Biochemist: Which surface does the binder cover on this Vitis disease resistance protein?

Target: MNDPVQVLQALPCLQQLALFRASVVEQMCFETSGFQKLKHLYIGLLMGLKRVNIENGALPQLETLKVGPCPQLEELPLGIRHLTPLTSLEFIDLPEELKLSMIPSKGRNYEIVEHIPNVLFLQRFSRYSTQSLRELAN

Starting 81-residue minibinder: SEEEKEVLEELRENKIVYDGPNLIVANADKLNKLSKETLEKIAKFIEEEARRERRRGRRRRFIEFETEEEAERYAERRFRR

Structural biologist: It covers the target's N-terminal helix, the following loop and neighbouring strands, pairing with the strand from Gln16 to Phe20. All structures and binding effects here are computed predictions, not measurements.

Biochemist: Binder Ala71 rests against target Phe20. Does Ala71Leu cost us binding?

Structural biologist: No, predicted binding holds. Leucine meets the same ring and finds no new partner, so the starting design remains the parent.

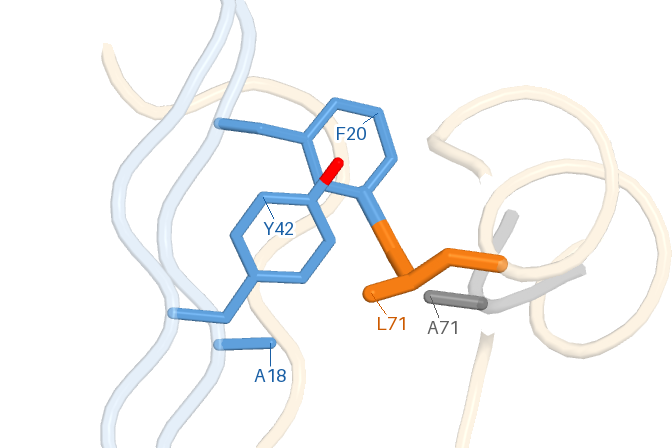
Ala71Leu by target Phe20 and Tyr42, with the old side chain gray, the new orange and target residues blue. Throughout, dashed lines are the polar contacts of just the one model drawn; a bond that most other predictions lack is treated as absent in the text.

Biochemist: How would you classify Val25Thr+Ala28Leu? Both sit along the strand pairing, touching target Leu19 and Ala22 respectively.

Structural biologist: Neutral, as modelled, so neither is kept. Thr25 hydrogen-bonds to target Phe20's backbone but gives up Leu19, which Leu28 picks up. The changes may offset each other.

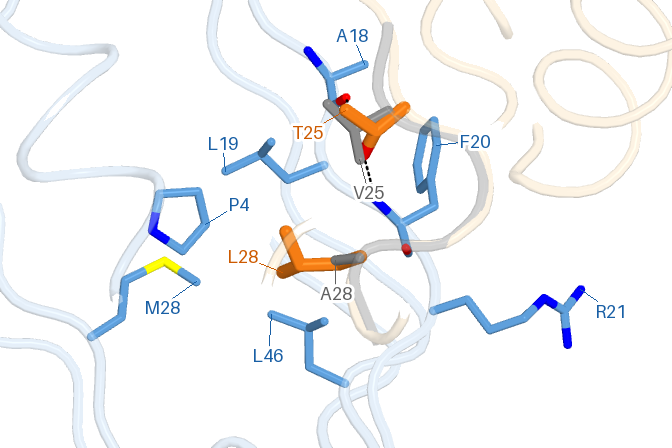
Val25Thr+Ala28Leu near target Leu19, Phe20 and Arg21.

Biochemist: Binder Glu40, in the third helix, grazes target Val7. Would Glu40Trp mature affinity?

Structural biologist: No, predicted affinity stays flat. Tryptophan covers target Val7 and Ala10, but binder Ile46 leaves target Leu11, perhaps cancelling any benefit.

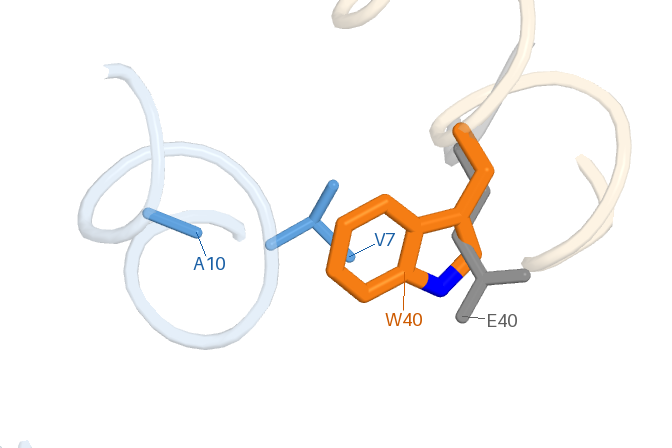
Glu40Trp beside target Val7 and Ala10.

Biochemist: Does Asn32Ala+Glu47Asp improve on the parent? Asn32 contacts target Asn2 and Val24, and Glu47 contacts Pro12.

Structural biologist: Yes, modelled binding improves, making this the parent. Ala32 forms a backbone hydrogen bond with target Met1, while Asp47 retains Pro12. A smaller side chain may let the target's N-terminus approach, though neither swap is isolated.

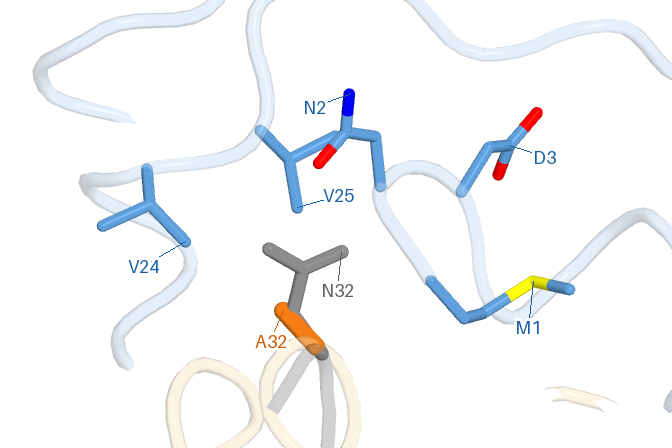
Asn32Ala near target Met1, Asn2 and Val24.

Biochemist: Binder Ala28 now touches target Leu19 and Ala22, and Glu40 touches Val7. Is there a price for Ala28Ile+Glu40Gln?

Structural biologist: None is predicted, nor any gain, so the parent stays. Isoleucine also reaches target Phe20, Val25 and Met28, and glutamine keeps Val7. The contacts don't explain why the added packing brings nothing.

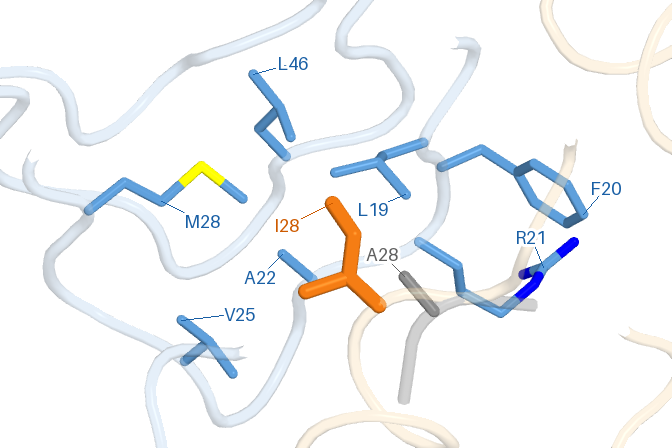
Ala28Ile among target Leu19, Ala22, Val25 and Met28.

Biochemist: Where does Leu34Phe+Glu40Leu fall? Leu34's backbone bonds to target Met1's, and Glu40 lies against Val7.

Structural biologist: It is predicted to reduce affinity and is dropped. Leu40 keeps target Val7, but Phe34 bonds to Asn2 in place of Met1. Since position 40 tolerates other swaps, I suspect the disturbed loop at 34.

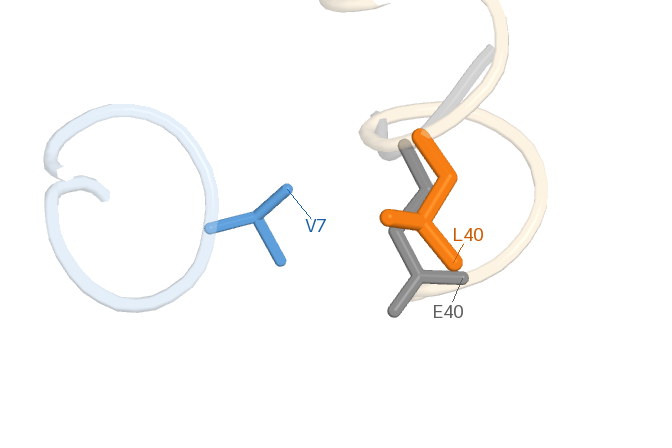
Glu40Leu beside target Val7.

Biochemist: Would Leu11Ile+Glu64Pro count as maturation? Binder Leu11 has no lasting target contact, and Glu64, in a loop, brushes target Gln16.

Structural biologist: Yes, computed affinity rises, and both carry forward. Pro64 settles against target His40, while Ile11 stays off the interface. Proline may stiffen the loop usefully, but Ile11 could contribute through the fold.

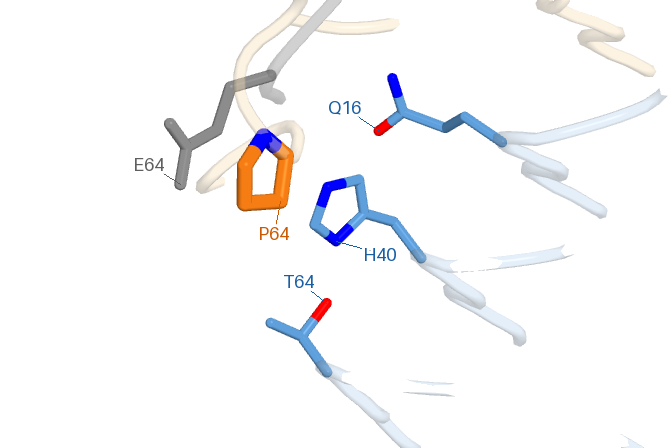
Glu64Pro near target Gln16 and His40.

Biochemist: Binder Ala32 has that backbone bond to target Met1. Does Ala32Pro bind better than the parent?

Structural biologist: No, predicted binding falls sharply, and alanine stays. Proline touches target Asn2 and Val24, but binder residues 32 and 34 both lose their bonds to Met1. Lacking an amide hydrogen, proline probably distorts this short helix.

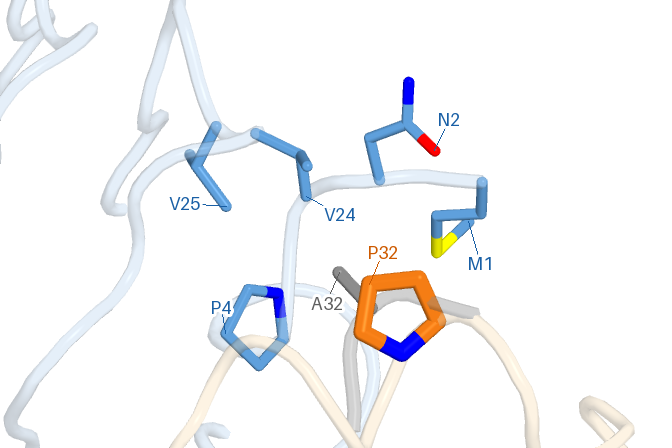
Ala32Pro near target Met1, Asn2 and Val24.

Biochemist: Binder Glu69, in the last helix, only skims target Phe125. Do we lose anything with Glu69Leu?

Structural biologist: No, expected binding is level, leaving the parent unchanged. Leucine finds no stable partner, suggesting a peripheral position.

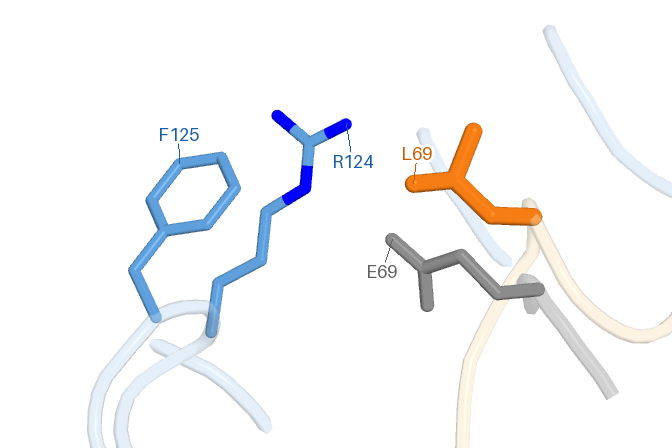
Glu69Leu near target Arg124 and Phe125.

Biochemist: What class is Ser35Tyr+Ala43Phe? Ser35 is just within reach of target Met1, and Ala43 sits on target Leu11.

Structural biologist: Affinity-reducing, by prediction, so it is discarded. Phe43 spreads over target Val7, Leu8 and Leu11, and Tyr35 grazes Asn2, but the backbone bonds to Met1 vanish. Either ring might displace the target's N-terminal segment.

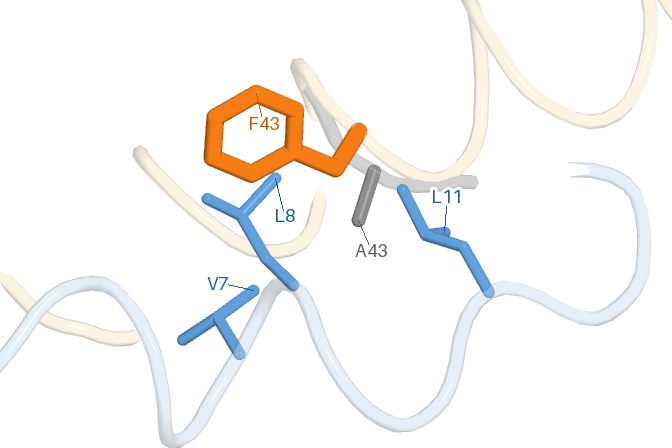
Ala43Phe against target Val7, Leu8 and Leu11.

Biochemist: Binder Pro21 leans on target Gln15 and makes backbone bonds with Gln15 and Gln16. Is Pro21Gly affinity-maturing?

Structural biologist: No, modelled affinity is unchanged, and proline stays. Glycine loses the packing but preserves the bonds, so the backbone seems to matter more here.

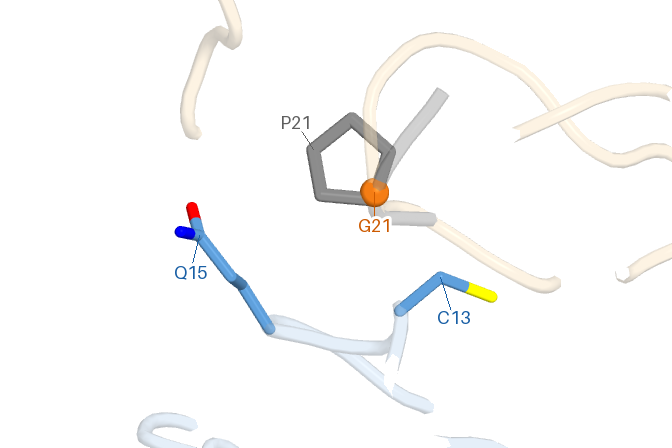
Pro21Gly beside target Cys13 and Gln15.

Biochemist: How does Ala43Lys+Thr67Ile compare with the parent? Ala43 contacts target Leu11, and Thr67 hardly meets Tyr42.

Structural biologist: Predicted binding is on a par, so neither is adopted. Lys43 lies along target Val7 and Leu11, and Ile67 remains marginal. A flexible chain apparently fits at 43 without helping.

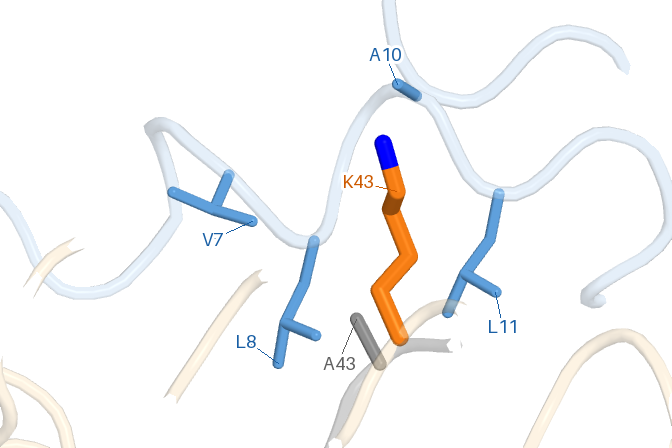
Ala43Lys near target Val7, Leu8 and Leu11.

Biochemist: Binder Leu23 nestles among target Leu8, Leu14 and Leu17 and pairs with the strand, while Pro64 touches His40. Does Leu23Thr+Pro64Phe cost binding?

Structural biologist: Yes, binding is predicted to weaken, so the parent stands. Thr23 touches only target Gln16, and Phe64 has no consistent contact. Lost nonpolar packing at either site could be responsible.

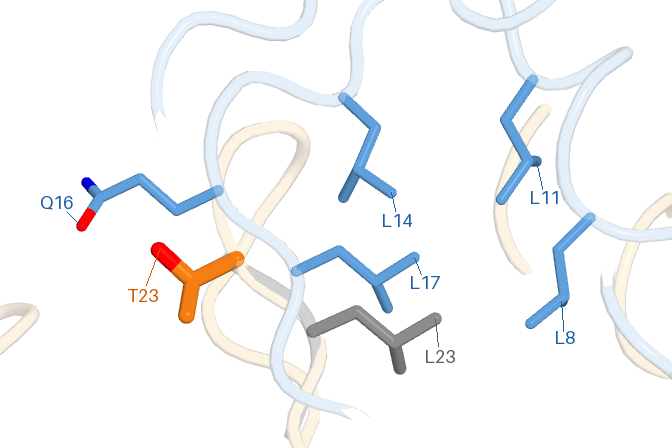
Leu23Thr near target Leu8, Leu14, Gln16 and Leu17.

Biochemist: How do you rate Ala28Leu+Ile63Arg? Ala28 touches target Ala22 and bonds to the Phe20 and Arg21 backbone, while Ile63 brushes Gln16.

Structural biologist: Affinity-enhancing in the model, and our new parent. Leu28 fits among target Pro4, Leu19, Ala22 and Met28, while Arg63 stays marginal. The strand pairing also shifts, with binder Asn22 bonding to target Gln16. Hydrophobic filling may help, but the earlier Leu28 and Ile28 variants are neutral, so Arg63 or the changed background may matter.

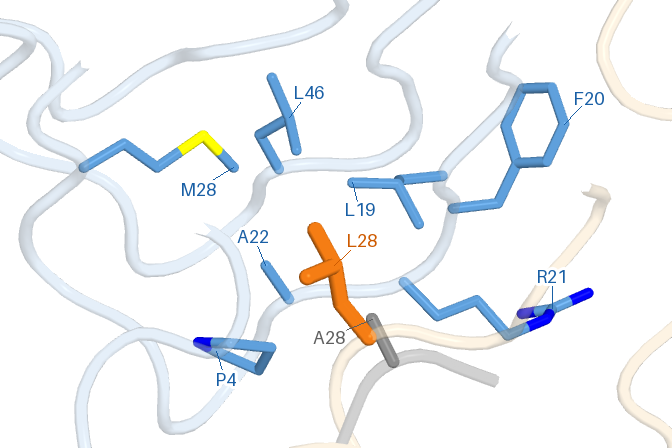
Ala28Leu among target Pro4, Leu19, Ala22 and Met28.

Biochemist: Binder Arg54, in the third helix, lies against target Cys13. Would Arg54Leu mature affinity?

Structural biologist: Yes, predicted affinity increases, and it joins the parent. Leucine keeps the same partner, so its nonpolar side chain probably suits cysteine better than a long, charged one.

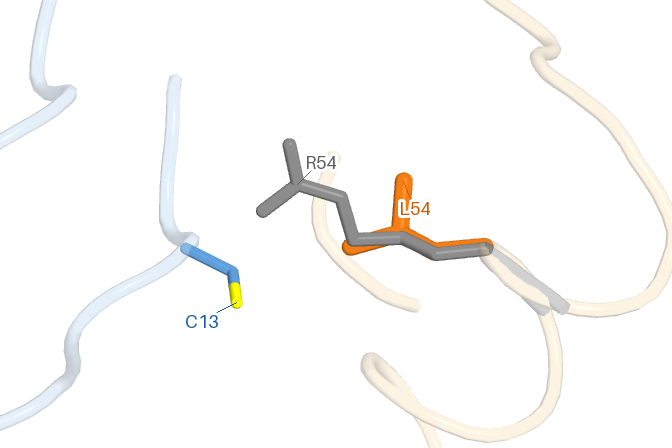
Arg54Leu beside target Cys13.

Biochemist: Binder Glu68 contacts target Phe20, Leu45 and Tyr42, and forms a salt bridge with Arg124. Is Glu68Met an improvement?

Structural biologist: Yes, computed binding improves, and it is kept. Methionine gives up the salt bridge and lies across target Tyr42, Ile43, Gly44 and Lys66, while binder Phe62 and Phe65 gain hydrogen bonds through their backbones. A flexible, uncharged chain may seat this region better.

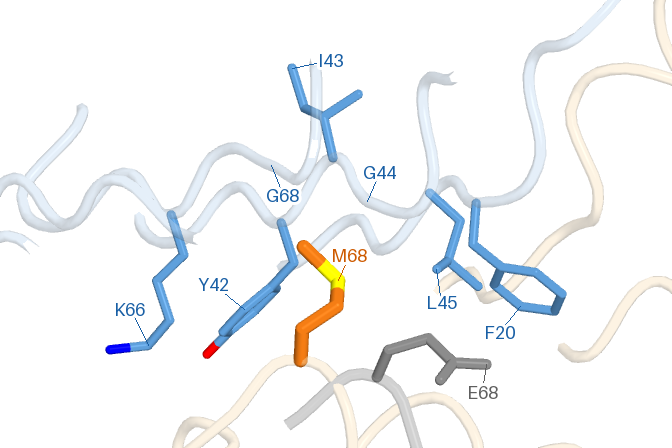
Glu68Met near target Tyr42, Ile43, Gly44 and Lys66.

Biochemist: Which design is best overall?

Structural biologist: The one carrying Leu11Ile+Ala28Leu+Asn32Ala+Glu47Asp+Arg54Leu+Ile63Arg+Glu64Pro+Glu68Met. It is predicted to bind far better than the start, with a confidently modelled interface.

Final sequence: SEEEKEVLEEIRENKIVYDGPNLIVANLDKLAKLSKETLEKIAKFIDEEARRELRRGRRRRFRPFETMEEAERYAERRFRR

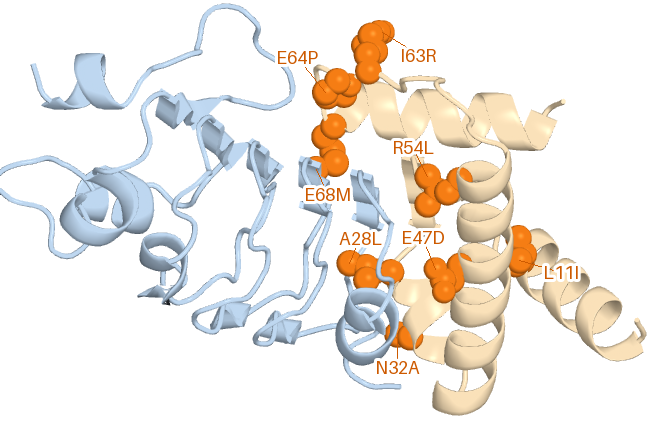
The final complex, with the target pale blue, the binder pale orange and changed side chains as orange spheres.

Biochemist: So what does this target want from a binder?

Structural biologist: The predictions favor backbone pairing with target Gln15 to Arg21, carried by binder Pro21, Asn22, Ile24, Ala26, Leu28 and Asp29, with Asp29 also hydrogen-bonding to target Ser23. Around that, they favor nonpolar side chains: binder Ile24 on target Leu14 and Leu17, Leu39 on Pro4 and Val7, Leu54 on Cys13 and Met68 by Tyr42. Binder Ala32, Leu28 and Pro64 also appear to fit, though each arrives with another swap.

They argue against proline at binder position 32 and, less certainly, against aromatic swaps that disturb the bonds to target Met1, or threonine at 23 with phenylalanine at 64. Extra bulk alone at 40 or 71 brings no predicted gain.